A nanobody against a DUF3892 domain-containing protein

The surface covered by our nanobody lay on a DUF3892 domain-containing protein from Pseudomonadota. It took in one face of a helix, a little of a strand and the neighbouring loops. The structures and binding effects described here were all computed, and none was measured in an experiment.

The target sequence was: MSSGGKKIVDARADAKGNIEAVRFEGNVNFTSQKKAIEMAKAGKVDNAHAVQPKGREAYLRSNPDDKKGNNLDDMAGDT

The nanobody started as: EVQLVESGGGVVQPGGSLRLSCVASRIDSSTEIDAWYRQTPGNQRDWLATILNADITFYADSVKGRFTVSRDNAKNTVYLQMNSLRPEDTALYYCRDFDNDYWGQGTLVTVSS

Computed backbone of the complex, before any changes:
């Protein structure tokens, strides 16, 4: 696919524990999950992908090749 | 009411360049122009480029290396510099504020000899 992707290096959860925003490498600000999902659908997120459940909102999930506990929930829990 | 306004479209020969601009009709704290799309008749809008804070940019493969998105925060303006234009780049070009789902009216780019 494309070689122009970016890696997510941090995540932030809402009060319910759902991912609400992510931070891409090189950025100091968080990006909304909704916007990051669109980048993932375009093939531009290297370590995560969009999941579209039937009849539900899309969300981001870490790629299955990540062998460490370095998934989005772990990033959001690192405080 | 916030509306986005694209400008800079026109007719250019293959290999030529154009710079598109996008501004909001009014500025509020939530408005953030962050993406460019294009559309040919009968087709869905195609994503081209996105610009995040700290000028982190993403490009569709079809335009990577030829198009550059940039932002001037002092002017609340987002640009799309288009180089090495090809006839297949002919389309109506739109800017977008993704989180608010604001769109402009489009500016027409025609690449024709």
């Amino acid at each position: 696919m494309s070689s122009g992707g970016k890696k997510i290096v941090d995540a932030r959860a809402d009060a319910k524990g759902n991912i609400e925003a992510v931070r891409f490498e090189g950025n100091v600000n968080f990006t909304s999950q909704k916007k990051a999902i669109e980048m993932a659908k375009a093939g531009k997120v290297d370590n995560a992908h969009a999941v579209q459940p039937k009849g539900r909102e899309a969300y981001l999930r870490s790629n299955p090749d990540d062998k460490k506990g370095n998934n989005l929930d772990d990033m959001a829990g690192d405080t | 009411e916030v509306q986005l306004v694209e400008s800079g479209g026109g007719v250019v020969q293959p290999g030529g360049s154009l710079r598109l601009s996008c501004v909001a009709s009014r500025i509020d704290s939530s408005t953030e122009i962050d993406a460019w799309y294009r559309q040919t008749p009968g087709n869905q809008r195609d994503w081209l480029a996105t610009i995040l804070n700290a000028d982190i940019t993403f490009y569709a493969d079809s335009v990577k290396g030829r198009f550059t998105v940039s932002r001037d925060n002092a002017k609340n303006t987002v640009y799309l510099q288009m180089n090495s234009l090809r006839p297949e780049d002919t389309a109506l070009y739109y800017c977008r504020d993704f989180d608010n789902d604001y769109w402009g009216q489009g500016t027409l780019v025609t690449v024709s000899s």

Numbering ran sequentially along each chain, with no antibody scheme. Mutated residues were always the nanobody's, and their contact partners the target's. Each variant was built on the working design, the best one so far.

We began with Asp34→Glu/Ile56→Thr/Tyr59→Gln/Asp99→His. Both aspartates had formed salt bridges with target Lys35, Ile56 had rested against Lys6, Gly26 and Asn27, and Tyr59 had made a backbone hydrogen bond to Lys44. The variant came out far behind in the prediction, with no reliable pose. Disturbing the charge pairs around Lys35 may have contributed.

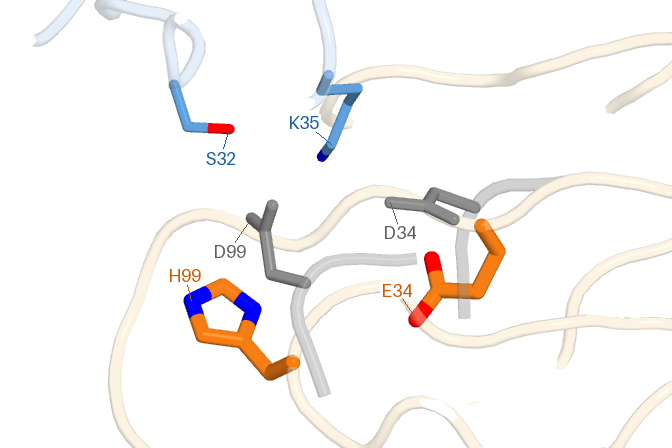
Asp99→His and Asp34→Glu overlaid on the earlier pose, with old side chains gray, new ones orange, and target Ser32 and Lys35 blue. Here and below, any dashes link polar atoms that lie close in one sampled model; the text follows the consensus of the predictions, so the two can differ.

Next was Asn53→Tyr/Tyr59→Trp/Phe98→Met/Asp99→Glu. Asn53 had touched target Asn29, Phe98 had lain across Lys34, Lys35 and Glu38, and Asp99 had bonded to Ser32 and Lys35. This one came out about level, so the starting design stayed. Tyr53 and Trp59 kept the old contacts, Met98 met Glu38 and Met39, and Glu99 traded Lys35 for a backbone hydrogen bond to Lys34. New salt bridges from nanobody Glu32 and Asp101 brought no net advantage.

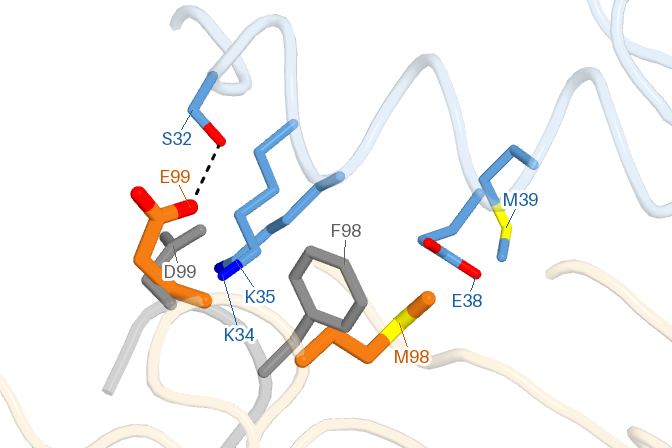
Phe98→Met and Asp99→Glu beside target Ser32, Lys34, Lys35, Glu38 and Met39.

Glu32→Val/Phe58→Tyr changed a glutamate that only grazed target Lys35 and a CDR2 ring seated among Lys6, Phe24, Met39 and Lys44. The prediction put it far behind and could not place it with confidence. That greasy site may have had no room for a hydroxyl.

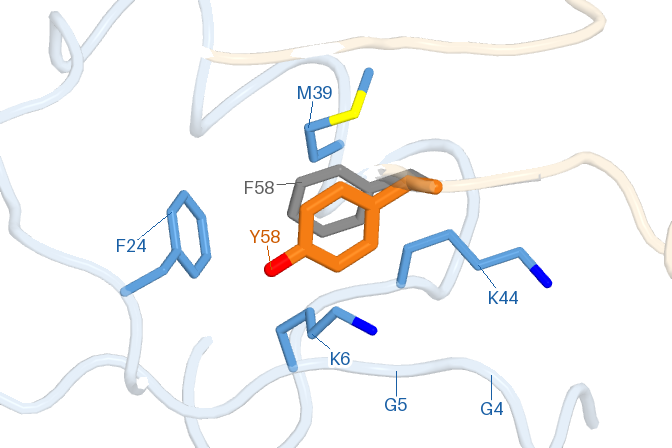
Phe58→Tyr on the earlier pose, among target Lys6, Phe24, Met39 and Lys44.

In CDR3, Phe98→Leu/Asp99→Glu replaced the ring on the target helix and the aspartate that held Ser32 and Lys35. It came out ahead in the prediction and became the working design. Leu98 lay against Lys35 and Glu38, while Glu99 kept Ser32 and added packing and a backbone hydrogen bond at Lys34. Nanobody Glu32 gained a salt bridge to Lys35, Leu52 reached the same lysine, and Asn53 bonded to Asn27. Since Glu99 had also appeared in the level variant, the benefit perhaps depended on pairing the longer acid with a compact leucine.

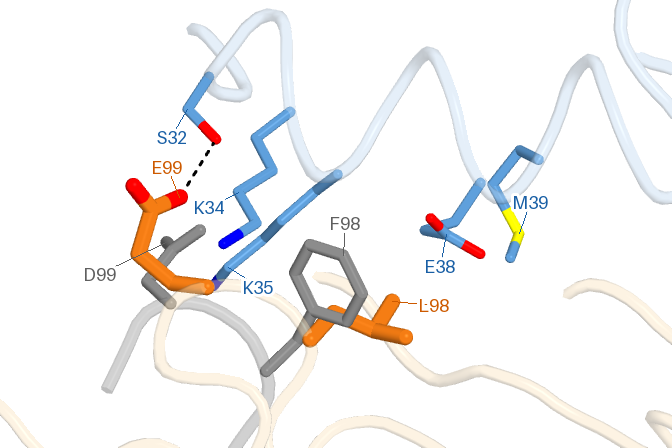
Phe98→Leu and Asp99→Glu with target Ser32, Lys34, Lys35 and Glu38.

From there, Asp34→Gly/Ile56→Glu altered a CDR1 partner of target Lys35 and the isoleucine beside Lys6, Gly26 and Asn27. The pair fell far behind, without a dependable pose. Losing a salt bridge and putting charge into a packing position were both plausible causes.

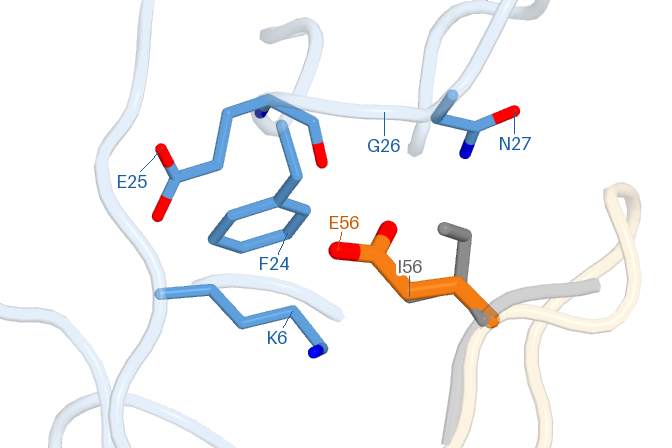
Ile56→Glu on the earlier pose, near target Lys6, Gly26 and Asn27.

Arg96→Ala/Leu98→Trp involved two neighbours of target Glu38, one salt-bridged to it and one nestled against it. In the prediction this came out far behind, its placement uncertain. Alanine could not pair with the glutamate, and tryptophan may have crowded the helix.

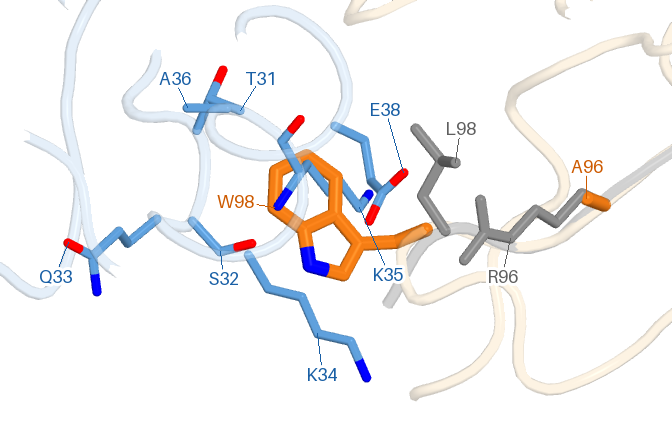
Leu98→Trp and Arg96→Ala on the earlier pose, by target Lys34, Lys35 and Glu38.

Then came Ile56→Gln/Phe58→Asn, at the two hydrophobic residues that shared target Lys6. The variant finished far behind, with no trustworthy pose. Polar amides were probably poor cover for the lysine's carbon chain and for nearby Phe24 and Met39.

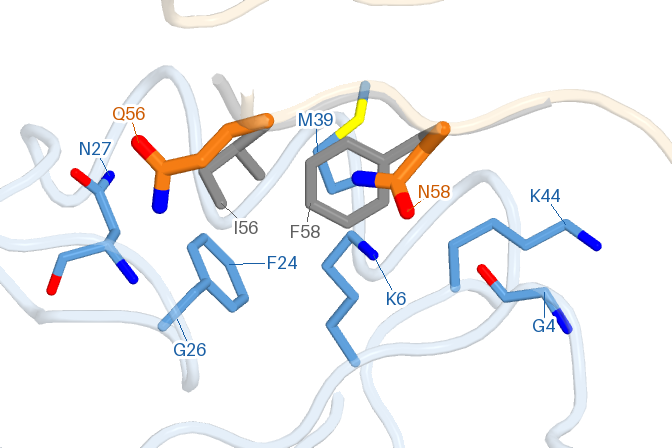
Phe58→Asn and Ile56→Gln on the earlier pose, with target Lys6, Phe24, Asn27 and Met39.

Glu32→Tyr/Glu99→Gln exchanged the acid paired with target Lys35 and the one touching Ser32 and Lys34. It came out far behind in the prediction, and its pose was unresolved. This suggested that negative charge mattered near the two lysines, though neither mutation was tested alone.

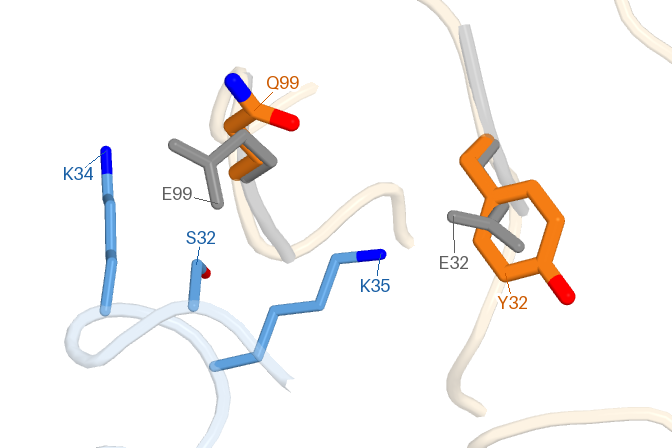
Glu99→Gln and Glu32→Tyr on the earlier pose, beside target Ser32, Lys34 and Lys35.

In Thr31→Ile/Asn53→Gln/Ala54→Gly/Asp55→Arg, only Asn53 had held steady contacts, with target Asn27 and Asn29. The variant came out ahead, and all four mutations entered the working design. Gln53 touched Asn29 and made a backbone hydrogen bond to Asn27, and Gly54 added one to Asn29. Glycine's flexibility may have let the two loops fit more closely. Ile31 and Arg55 found no lasting partner, but the credit could not be divided.

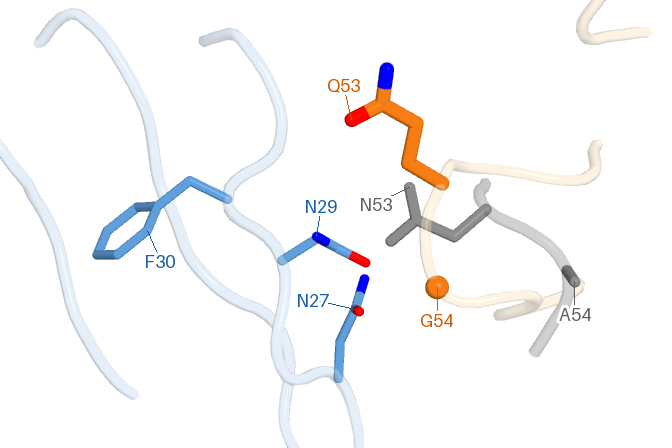
Asn53→Gln and Ala54→Gly against target Asn27, Asn29 and Phe30.

Leu52→Phe/Arg96→Ile/Leu98→Glu/Glu99→Gly followed. Leu52 had sat against target Phe24, Thr31 and Lys35, and the other three had covered the stretch from Ser32 to Glu38. The prediction left it far behind, with no credible pose. Among several possible reasons, target Glu38 had lost its positive partner and been offered a like charge.

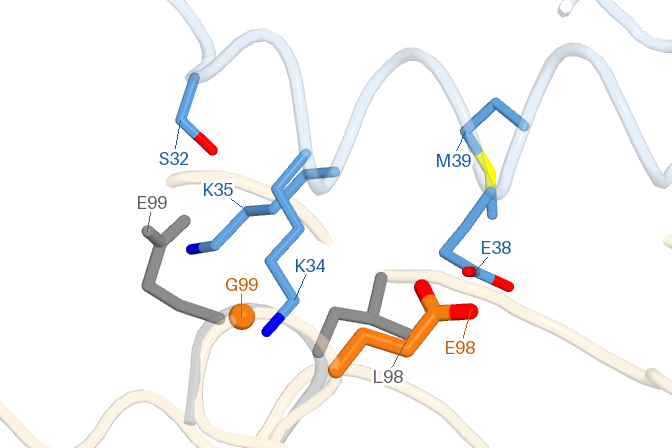
Leu98→Glu and Glu99→Gly on the earlier pose, with target Ser32, Lys34, Lys35 and Glu38.

Gly54→Asn/Arg96→Lys changed the glycine bonded to target Asn29 and the arginine paired with Glu38. It came out behind in the prediction. Asn54 hydrogen-bonded to Asn27 and Asn29, but Lys96 made no stable contact. The shorter lysine perhaps lacked the reach for the salt bridge, despite keeping the charge.

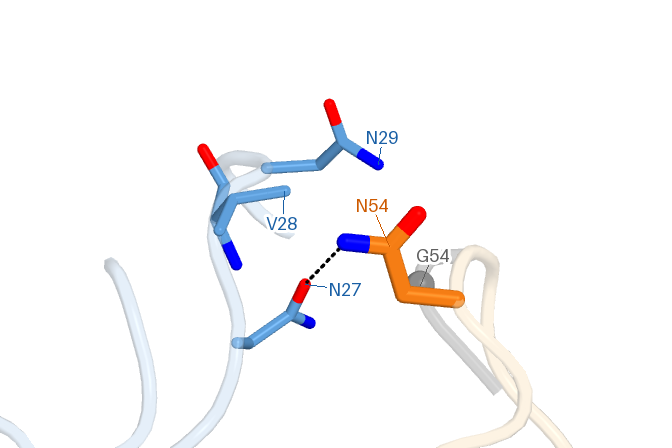
Gly54→Asn beside target Asn27, Val28 and Asn29.

With Gln53→Val/Gly54→Asp/Ile56→Thr/Glu99→Asn, the mutations fell on three residues along the target's Asn27 and Asn29 loop and on the partner of Ser32 and Lys34. This variant landed far behind. No pose was firm enough to read, although weaker packing at 56 and lost charge at 99 were candidate explanations.

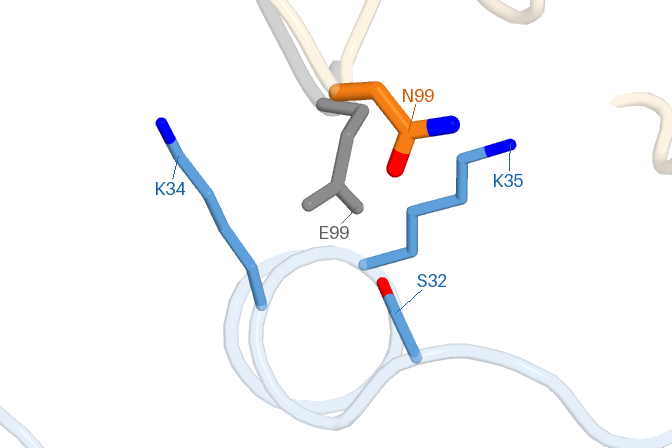
Glu99→Asn on the earlier pose, near target Ser32, Lys34 and Lys35.

Leu52→Lys/Asp101→Asn replaced the leucine on target Phe24, Thr31 and Lys35, and the aspartate salt-bridged to Lys34. The result was far behind in the prediction and could not be placed reliably. Both mutations made the nanobody more positive near lysines, which was probably unfavorable.

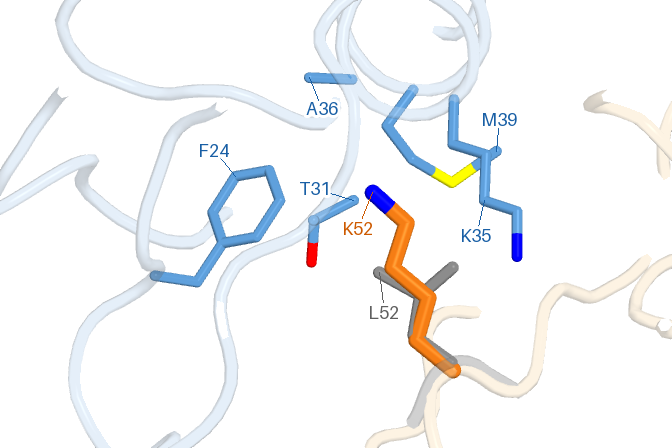
Leu52→Lys on the earlier pose, among target Phe24, Thr31, Lys35 and Met39.

Phe58→Tyr/Tyr59→Asn/Arg96→Ala/Asp101→Pro altered two residues at target Lys44 and the salt-bridge partners of Glu38 and Lys34. It came out far behind, lacking a convincing pose. Removing both charge pairs could have been enough, whatever the hydroxyl at 58 did.

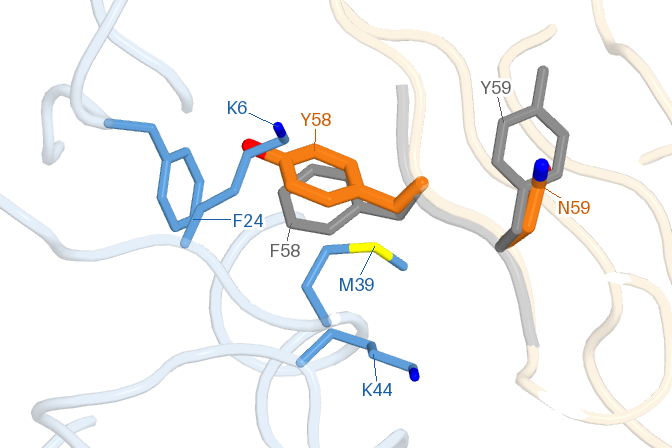
Phe58→Tyr and Tyr59→Asn on the earlier pose, with target Lys6, Phe24, Met39 and Lys44.

Before Ile56→Thr/Glu99→Tyr, the isoleucine had leaned on target Lys6 and Asn27, and the glutamate had bonded to Ser32 and Lys34. The prediction placed the variant far behind and left its contacts uncertain. Again, less hydrophobic surface and a missing acid were likely but inseparable causes.

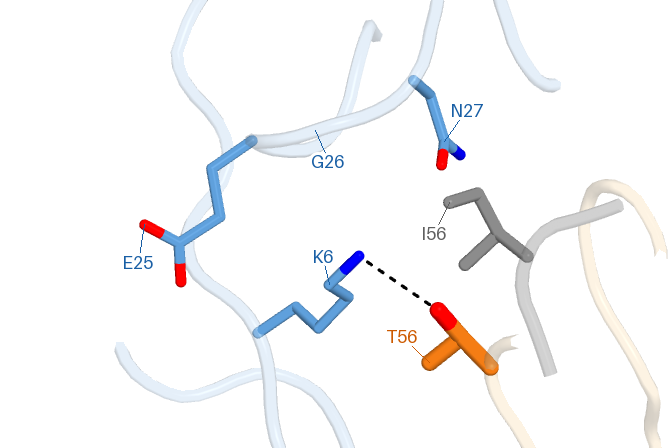
Ile56→Thr beside target Lys6, Glu25, Gly26 and Asn27.

Phe58→Tyr/Leu98→Gln changed the ring over target Phe24 and Met39 and the leucine over Lys35 and Glu38. It too came out far behind, with no secure pose, possibly because both packing sites became more polar. Every variant carrying Tyr58 had fared this way, though always alongside other mutations.

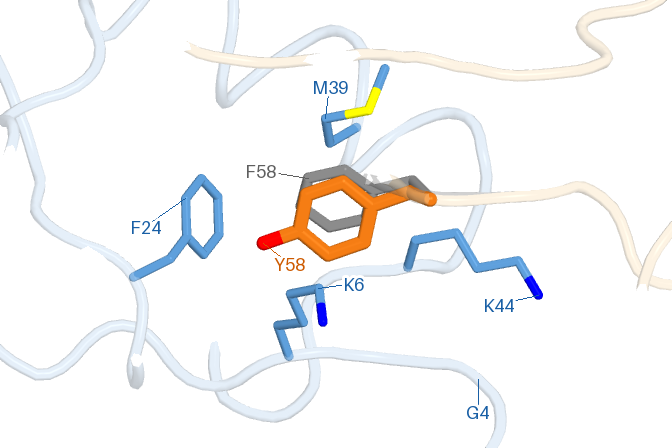
Phe58→Tyr on the earlier pose, surrounded by target Gly4, Lys6, Phe24, Met39 and Lys44.

For Leu52→Ile/Tyr59→Arg, the old contacts were target Phe24, Thr31 and Lys35 for the leucine, and Lys44 for the tyrosine. The variant came out behind in the prediction. Arg59 preserved the backbone hydrogen bond, whereas Ile52 touched only Thr31. Branching closer to the backbone apparently fitted this site less well.

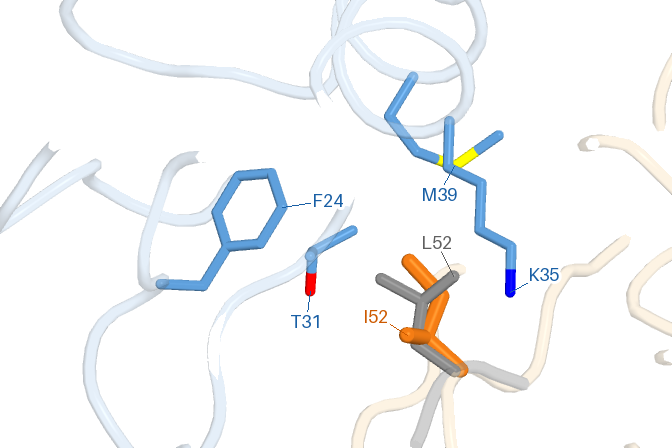
Leu52→Ile with target Phe24, Thr31, Lys35 and Met39.

Thr50→Met/Gln53→Thr concerned residues lying against target Met39 and Asn29, respectively. This pair also came out behind. Both new residues kept the old contacts, which therefore explained little. Elsewhere, nanobody Leu98 gained contact with Lys34, but Asp34 lost its packing on Lys35 and Arg96 its bridge to Glu38, hinting at a shift along the helix.

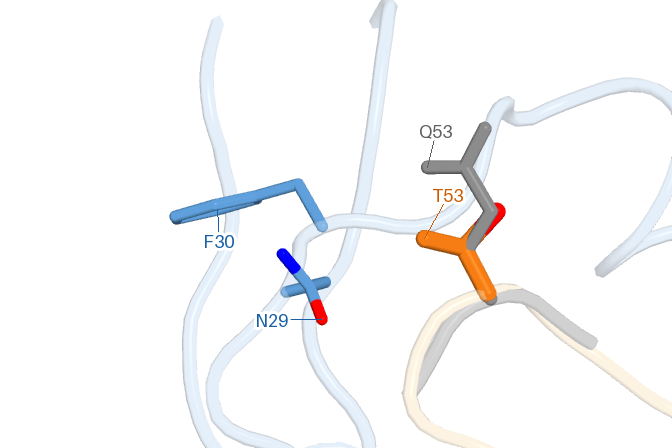
Gln53→Thr next to target Asn29 and Phe30.

Phe58→Thr/Arg96→Ile replaced the ring among target Lys6, Phe24, Met39 and Lys44, and the arginine at Glu38. It came out far behind in the prediction, without a settled pose. Threonine probably left the ring's site underfilled, and isoleucine could form no salt bridge.

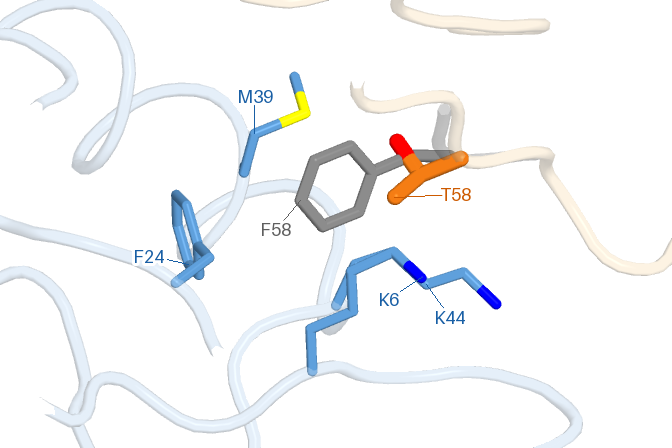
Phe58→Thr on the earlier pose, facing target Lys6, Phe24, Met39 and Lys44.

The best design overall thus carried Thr31→Ile/Asn53→Gln/Ala54→Gly/Asp55→Arg/Phe98→Leu/Asp99→Glu. It came out far ahead of the start, with an interface predicted at moderate confidence.

Its sequence was: EVQLVESGGGVVQPGGSLRLSCVASRIDSSIEIDAWYRQTPGNQRDWLATILQGRITFYADSVKGRFTVSRDNAKNTVYLQMNSLRPEDTALYYCRDLENDYWGQGTLVTVSS

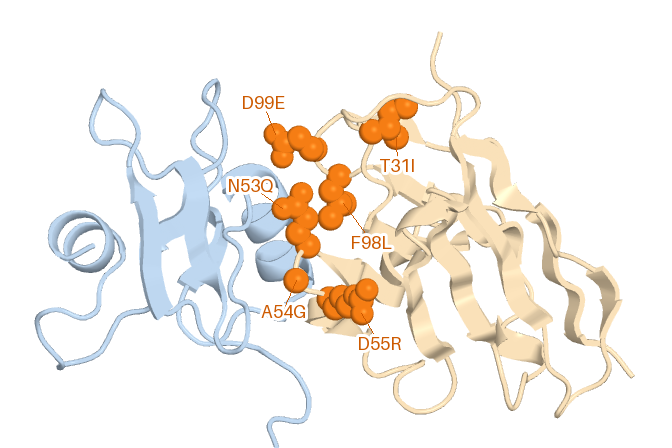
The final complex, with the target pale blue, the nanobody pale orange and the mutated side chains as orange spheres.

So what did this target want? With the caution that mutations always came in groups, the predictions favored a hydrophobic centre, with nanobody Leu52, Ile56 and Phe58 covering the region around target Lys6, Phe24 and Met39. Along the helix they favored matched charges: nanobody Glu32 and Asp34 for Lys35, Asp101 for Lys34, and Arg96 for Glu38, together with compact Leu98 and hydrogen-bonding Glu99. At the target's asparagine loop, the preferred design made backbone hydrogen bonds through Gln53 and Gly54. Framework Trp47 and Asp61 also met target Lys44, but were never varied. The predictions argued against polar replacements at 52, 56 and 58, against removing acids near the lysines, and against giving up the arginine at 96.